The target was a HicB family antitoxin from Phycisphaerae, part of a type II toxin-antitoxin system, and the sequence used here may cover just one of its domains. The binding site spanned one face of a helix and the strands and loops beside it, mixing hydrophobic and charged side chains.

Target sequence: MRQRYHTIIRPEANGWFVGWVEEVPGTITSGKSLSECRDKLRRSLSLMIETYRDEARAGLTAGCIQESVEIDVDDANTHVVEPAHA

Starting design, a 91-residue minibinder: MGRLSKNEEDFFRAVVRIIRRYTSDPELFKLADELERLIREDAPAEEFKEIMERVIEALKKVIAEGKSKNPSELKELADEIEDILEFLRSR

Here is the predicted structure of the unmutated complex.
Amino acid sequence: MRQRYHTIIRPEANGWFVGWVEEVPGTITSGKSLSECRDKLRRSLSLMIETYRDEARAGLTAGCIQESVEIDVDDANTHVVEPAHA
Amino acid sequence: MGRLSKNEEDFFRAVVRIIRRYTSDPELFKLADELERLIREDAPAEEFKEIMERVIEALKKVIAEGKSKNPSELKELADEIEDILEFLRSR
């Protein structure tokens, strides 16, 4: 199942890019190009999601009920950055 | 320089989680304990650089000796630590 996440990538003064995933603490990476940073960020996201999922599932016992839930989130947060600058 | 950003702190907390989740190596657990202490004490970034280099070496040793059930996850972690260290040195 495909999941949607939101990344933030900041250009640095020295020409580097630093990125993280808004929803997933601990997903930080860097690259000397935007493309490199994006690629590393996808790999970091996969590692962290797997880690947090494994932690959450460590409490599973036979009596647990597992369900899927979908929620709507406010999309206004995803487009505030542009074209906000003067 | 001096302090970690919030995102960098969160990354180092994730390093502790991954070590404790995917390894049983005594040296890595000792390094994870030290890392938590440095975060709690708001230690300068320079102390994190040194401890992270030791974490990378210990991860590589665990992978090379075949002592991990999750060698690809540990290799990815080591790669991510190397990336963050390179960035920290560049600023």

The binder's first and fourth helices lay against the site. Each mutant below carried one or more swaps in the binder and was compared with the parent, the best design up to that point. All structures and binding effects were computed, not measured, so however plausible, they remain predictions.

The first mutant combined R21K and D79W. On the binder's first helix, Arg21 had rested against the target's Asp54 and hydrogen-bonded to its backbone, while Asp79, on the fourth, had no consistent partner. The pair was predicted to diminish binding. Lys21 only grazed the target's Asp54 and Glu55, and Trp79 found nothing to hold. The lost hydrogen bond may have mattered, but so may the exposed tryptophan.

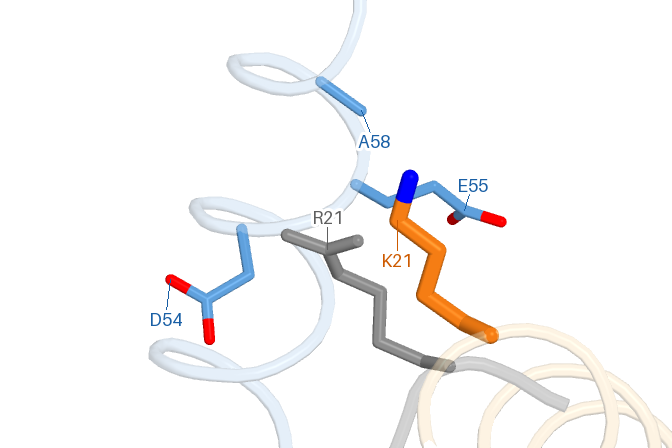
R21K near the target's Asp54, Glu55 and Ala58, with the old side chain in gray, the new one in orange and target residues in blue. Only one of the repeated predictions is pictured each time, with dashes for its possible hydrogen bonds; a bond that most other predictions lack is treated as absent in the text.

Next came E8Y, I18Q and E76P. Glu8 had brushed the target's Ile28, Ile18 had sat on its Leu47, Met48 and Thr51, and Glu76 had lain against its Arg43 and Leu47. This mutant was expected to be a weaker binder. It could not be placed reliably on the target, leaving no contacts to read. A polar amide on a hydrophobic patch and a proline within a helix were both plausible liabilities.

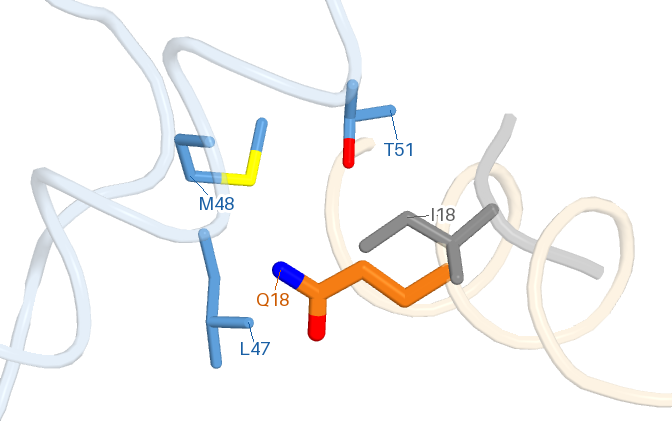
I18Q with the target's Leu47, Met48 and Thr51.

R17Q and E76H altered both contact helices. Arg17 had leaned on the target's Tyr52 and formed a salt bridge with its Glu55, and Glu76 had touched its Arg43 and Leu47. Together they were predicted to diminish binding. Gln17 kept Tyr52 but lost the bridge, while His76 met the target's Lys40 and Arg43 and hydrogen-bonded to Ser44. Each swap removed a charge that complemented the nearby surface, which the new bonds apparently could not offset.

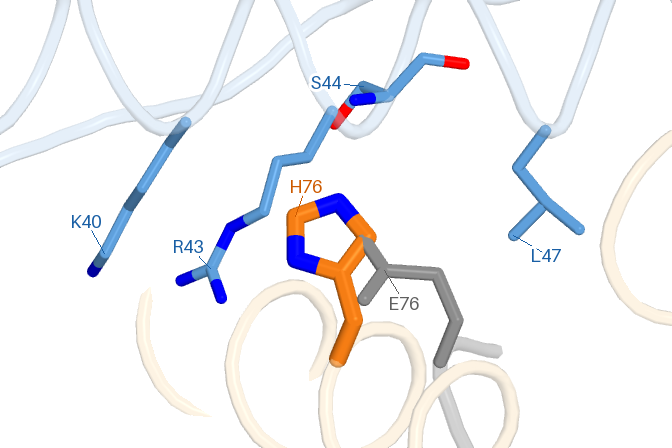
E76H with the target's Lys40, Arg43, Ser44 and Leu47.

R17W, I18W and R21P all fell on the first helix, where Arg17 had engaged the target's Tyr52 and Glu55, Ile18 its hydrophobic patch, and Arg21 its Asp54. The expectation was a weaker binder. No trustworthy bound arrangement emerged. The tryptophans may have crowded the interface, or the proline may have distorted the helix.

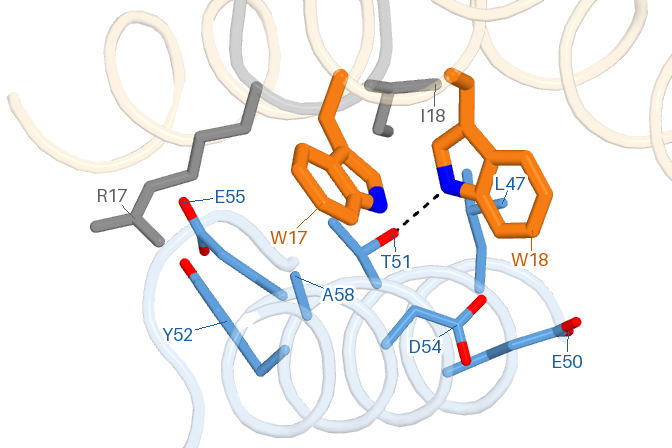
I18W and R17W near the target's Leu47, Thr51, Tyr52 and Glu55.

R21V, on its own, replaced the arginine bonded to the backbone of the target's Asp54. It was predicted to boost binding, and the mutant became the parent. Val21 nestled against the target's Thr51 and Glu55. The binder's Arg17 now reached Thr51 too, and its Tyr22 hydrogen-bonded to the backbone of the target's Glu50. A compact side chain probably let the helices settle together better, outweighing the arginine's hydrogen bond.

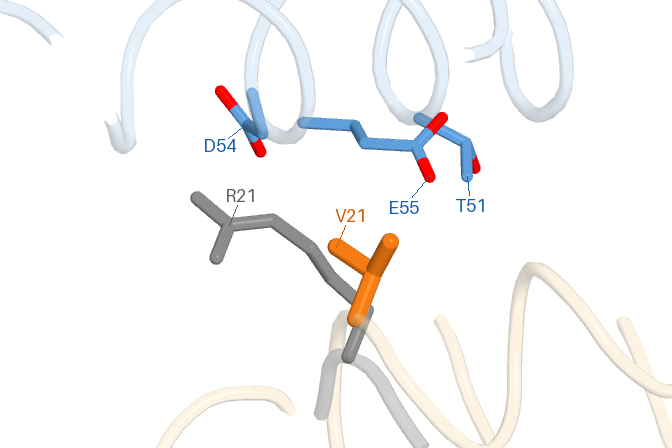
R21V with the target's Thr51, Asp54 and Glu55.

V21Y, Y22H and D83S followed. Val21 had touched the target's Thr51 and Glu55, Tyr22 had lain on its Thr51 and hydrogen-bonded to Glu50 and Asp54, and Asp83 had formed a salt bridge with its Lys40. This combination was expected to be a much weaker binder. Tyr21 and His22 both lost Thr51, His22 made neither hydrogen bond, and Ser83 offered Lys40 a neutral hydrogen bond in place of a charge. Any of these losses could have contributed.

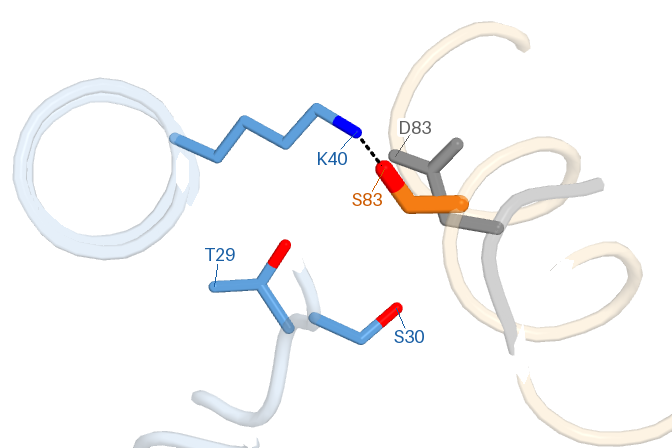
D83S with the target's Thr29, Ser30 and Lys40.

Another mutant paired N7I with E73Q. Asn7 had rested on the target's Trp20, and Glu73 had touched its Leu47 while sitting close to the like-charged Glu50. These swaps were predicted to boost binding, and both were kept. Ile7 spanned the target's Trp20 and Ile28, and Gln73 retained Leu47 without repelling Glu50. Better hydrophobic coverage and relief of a charge clash were both reasonable explanations, though their shares could not be separated.

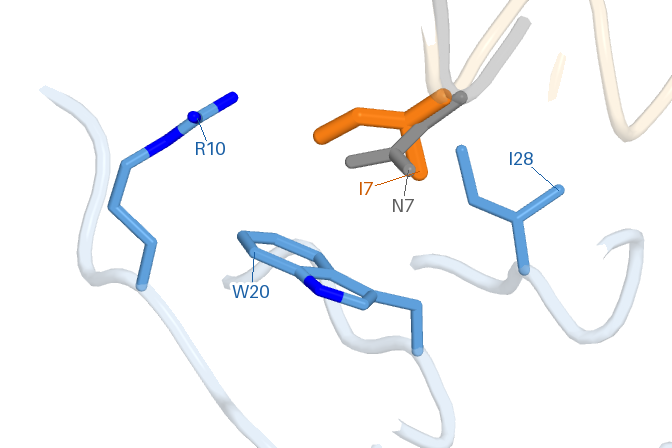
N7I with the target's Arg10, Trp20 and Ile28.

D10E, I81V and F87Y were tried together. Asp10 had touched the target's Pro25, Ile81 had made no lasting contact, and Phe87 had covered the target's Glu12, Trp16, Val18 and Ser30. The result was expected to be a stronger binder and took over as the parent. Glu10 and Tyr87 kept the same partners, and Val81 stayed out of the interface, so the contacts did not explain the gain.

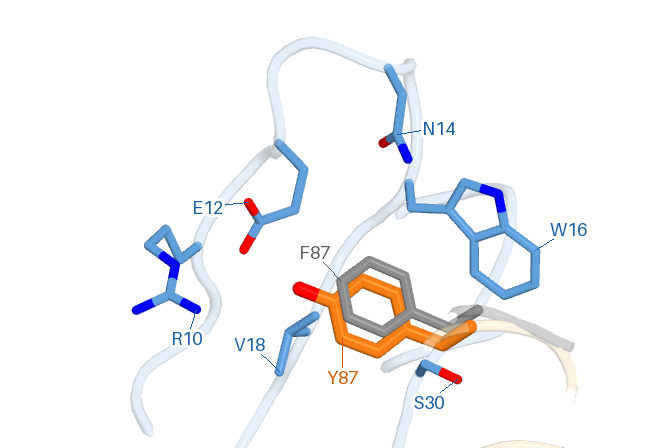
F87Y with target residues including Glu12, Trp16, Val18 and Ser30.

A14I enlarged a first-helix alanine that had been tucked against the target's Gly26 and Met48. This single swap was predicted to diminish binding sharply. Ile14 added a contact with the target's Tyr52, but the binder's Ile18 lost Met48 and its Val21 lost Thr51. The larger side chain probably acted as a wedge, lifting its neighbors off the target.

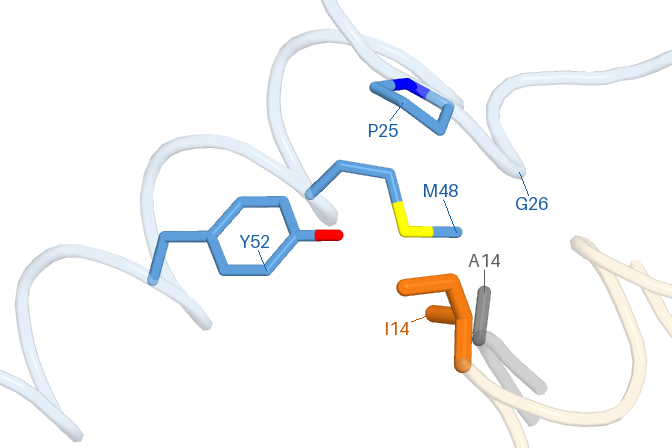
A14I with the target's Pro25, Gly26, Met48 and Tyr52.

E10S and E80L replaced a glutamate resting on the target's Pro25 and another hydrogen-bonded to its Ser44. Predicted binding was about the same, and the parent stayed. Ser10 bonded to the backbone of the target's Gly26, Leu80 touched Ser44 without a hydrogen bond, and the binder's Asp79 paired with the target's Arg43. Either the lost interactions were minor or the new ones balanced them.

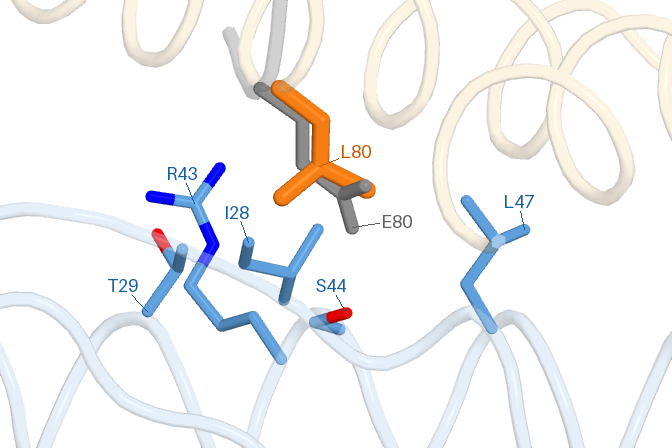
E80L with target residues including Arg43, Ser44 and Leu47.

With E10Q and Q73Y, the old partners were the target's Pro25 for Glu10 and its Leu47 for Gln73. The mutant was expected to bind about as well as the parent and was set aside. Gln10 stayed on Pro25, while Tyr73 touched both Leu47 and the target's Glu50. Position 73 seemed to have room for a ring, with no evident reward for it.

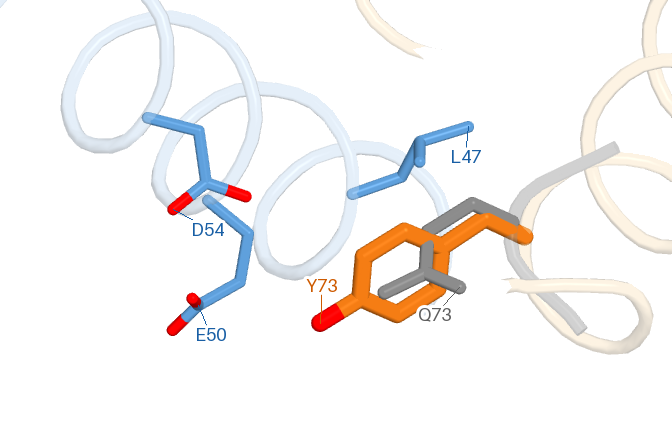
Q73Y with the target's Leu47, Glu50 and Asp54.

E10L was then combined with E76N. Glu10 had lain on the target's Pro25, and in this parent Glu76 both touched the target's Leu47 and formed a salt bridge with its Arg43. A weaker binder was expected. Leu10 merely skimmed the target's Gly26, and Asn76 held only Leu47. Since position 10 had tolerated other swaps, the missing salt bridge was the likelier cause, although leucine was not tested alone.

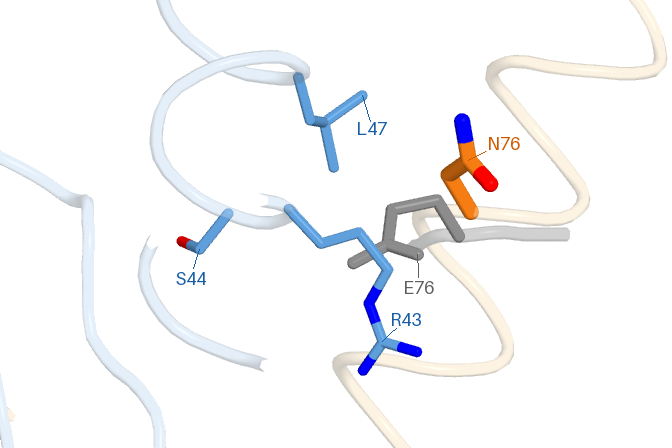
E76N with the target's Arg43, Ser44 and Leu47.

A64G changed an alanine on the binder's third helix that had no regular contact with the target. It was predicted to leave binding essentially unchanged and was not kept. Gly64 made no contact either, consistent with a position away from the interface.

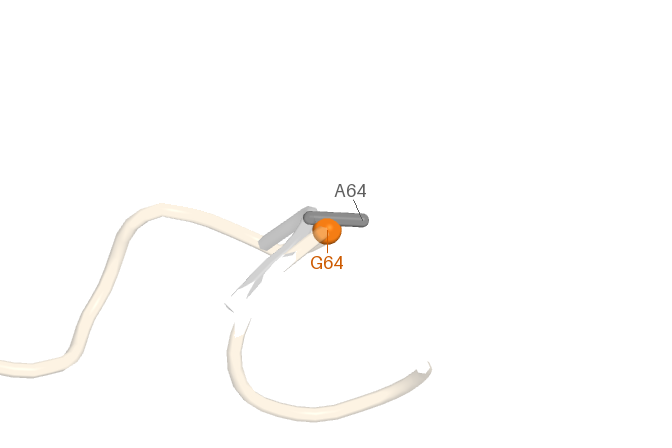
A64G, with no target residue near enough to be drawn.

V21Y returned, this time with Y87F. Val21 had sat on the target's Thr51 and Glu55, and Tyr87 on its Glu12, Trp16, Val18 and Ser30. The prediction was for greatly diminished binding. Phe87 kept all those partners. Tyr21 left Thr51 and hydrogen-bonded to the backbone of the target's Asp54, while the binder's Ile18 lost Met48 and its Tyr22 lost its bonds to the target's backbone. Both mutants with Tyr21 had fared badly, suggesting that the ring disturbed the seating of the first helix.

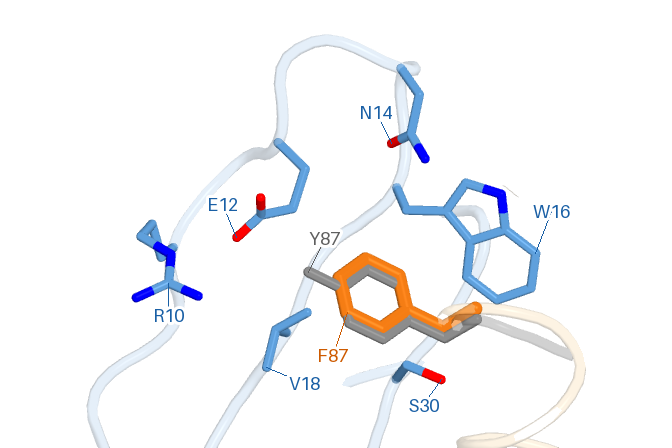
Y87F with target residues including Glu12, Trp16, Val18 and Ser30.

E10P, E76W and D83Y replaced three acidic residues. Glu10 had touched the target's Pro25, while Glu76 and Asp83 had formed salt bridges with its Arg43 and Lys40. This mutant was expected to be a far weaker binder. Both bridges vanished, although Trp76 lay on the target's Ser44 and Leu47 and Tyr83 hydrogen-bonded to its Glu36. Pro10 stayed on Pro25, but other first-helix contacts slipped. Lost charge pairing, added bulk and a helical proline could all have played a part.

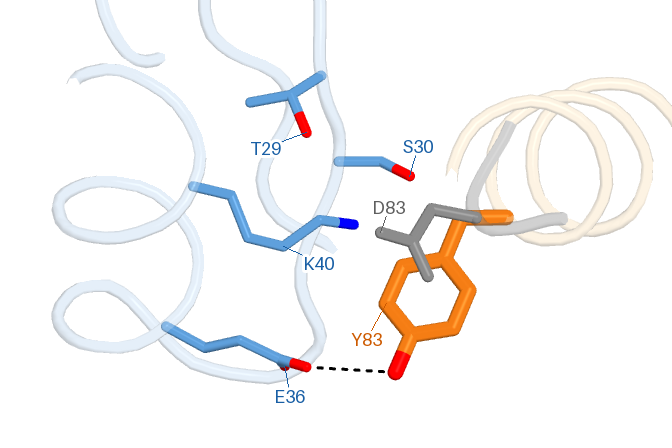
D83Y with the target's Thr29, Ser30, Glu36 and Lys40.

E86V removed a fourth-helix glutamate that had rested on the target's Trp16 and formed a salt bridge with its Lys32. Little change in binding was predicted, so the parent stood. Val86 still touched Trp16, though the bridge was gone and the binder's Tyr87 and Ser90 lost contact with that tryptophan. The bridge, at the rim of the site, apparently added little, perhaps because water competed for both charges.

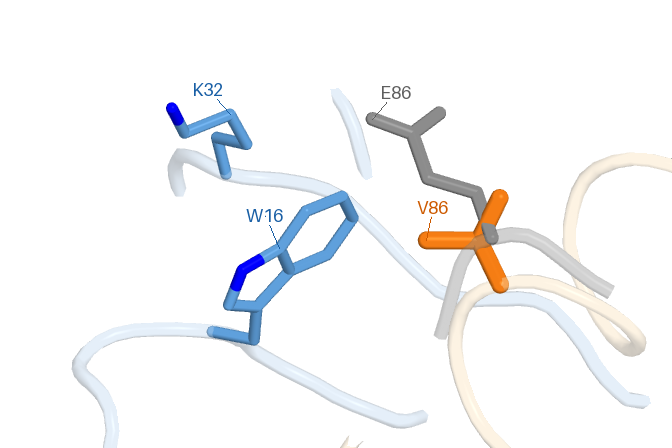
E86V with the target's Trp16 and Lys32.

I18L exchanged the isoleucine on the target's Leu47, Met48 and Thr51 for its isomer. The swap was predicted to diminish binding. Leu18 touched the same residues, so the contacts alone gave no explanation. Shape may have been responsible, since leucine branches one carbon farther from the backbone.

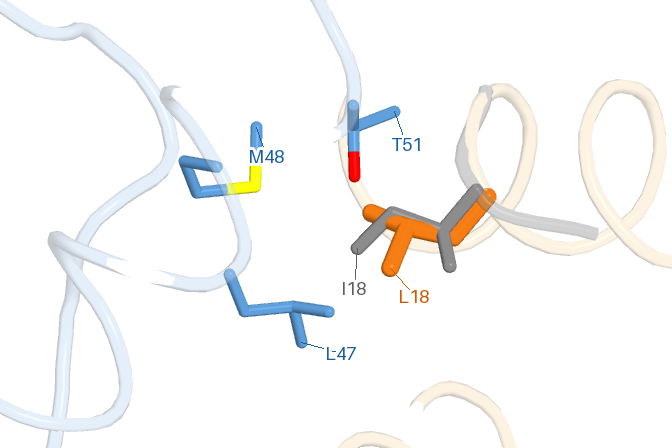
I18L with the target's Leu47, Met48 and Thr51.

I18V came with E65S and I84F. Ile18 had occupied that same patch, Glu65 on the third helix had no stable partner, and Ile84 had rested on the target's Ile28 and Thr29. The mutant was expected to be a stronger binder and became the parent. Val18 kept all of isoleucine's partners, Ser65 remained out of contact, and Phe84 only brushed the target's Ile28 and Ser30. Valine preserved the early branch that leucine lacked, which may have suited the patch, but no single swap could be credited.

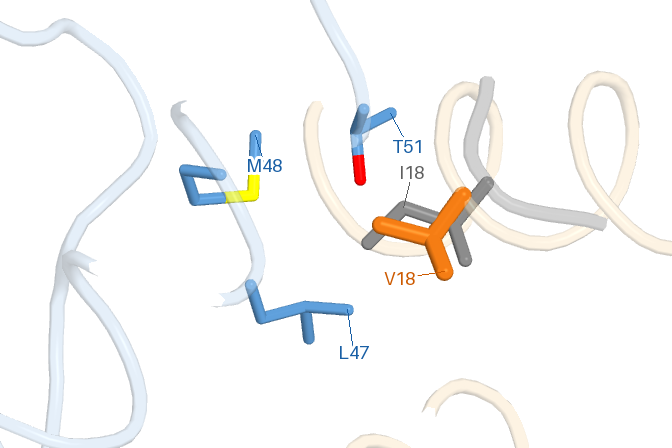
I18V with the target's Leu47, Met48 and Thr51.

Y22K, Q73P and L88M made up another mutant. Tyr22 had hydrogen-bonded to the target's Asp54 and the backbone of its Glu50 and Thr51, Gln73 had touched its Leu47 and bonded to Glu50, and Leu88 had no steady partner. Binding was predicted to hold roughly level, and the swaps were dropped. Lys22 stayed on Thr51 and formed a salt bridge with Asp54, perhaps compensating for the lost hydrogen bonds. Pro73 hardly reached Leu47, and Met88 stayed clear of the target.

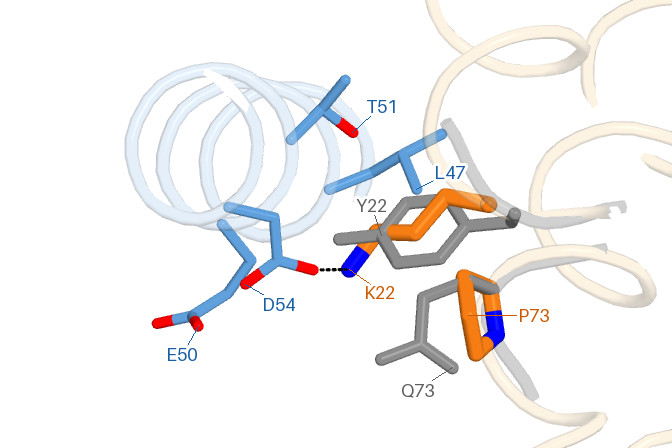
Y22K and Q73P with the target's Leu47, Glu50, Thr51 and Asp54.

The best design overall therefore carried N7I, D10E, I18V, R21V, E65S, E73Q, I81V, I84F and F87Y. It was expected to be a much stronger binder than the starting design, and its interface was modelled with confidence.

Final design: MGRLSKIEEEFFRAVVRVIRVYTSDPELFKLADELERLIREDAPAEEFKEIMERVIEALKKVIASGKSKNPSQLKELADEVEDFLEYLRSR

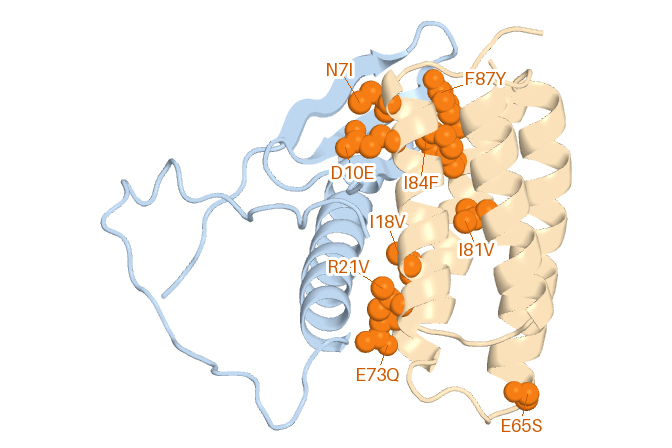
The whole final complex, with the target in pale blue, the binder in pale orange and side chains that differ from the start as orange spheres.

For this target, the predictions favored compact side chains where the binder's first helix crossed Met48 and Thr51: alanine at 14, valine or isoleucine at 18, and valine at 21. Around them, the best design placed Ile7 on the target's Trp20 and Ile28, Phe11 on its Ile28, and Arg17 against its Glu55. Tyrosine at 22 bonded to the target's Asp54, and lysine appeared workable there too.

On the fourth helix, the predictions favored acidic residues at 76 and 83, facing the target's Arg43 and Lys40, although these were only ever changed alongside other positions. They also leaned toward a neutral residue at 73, beside the target's Glu50, while an aromatic ring at 87 covered its strands throughout. Binder positions 10, 64, 80 and 86 looked more forgiving. The changes to avoid were extra bulk at 14, leucine at 18 and, on less direct evidence, glutamine or tryptophan at 18, tyrosine at 21 and loss of the charges at 76 and 83.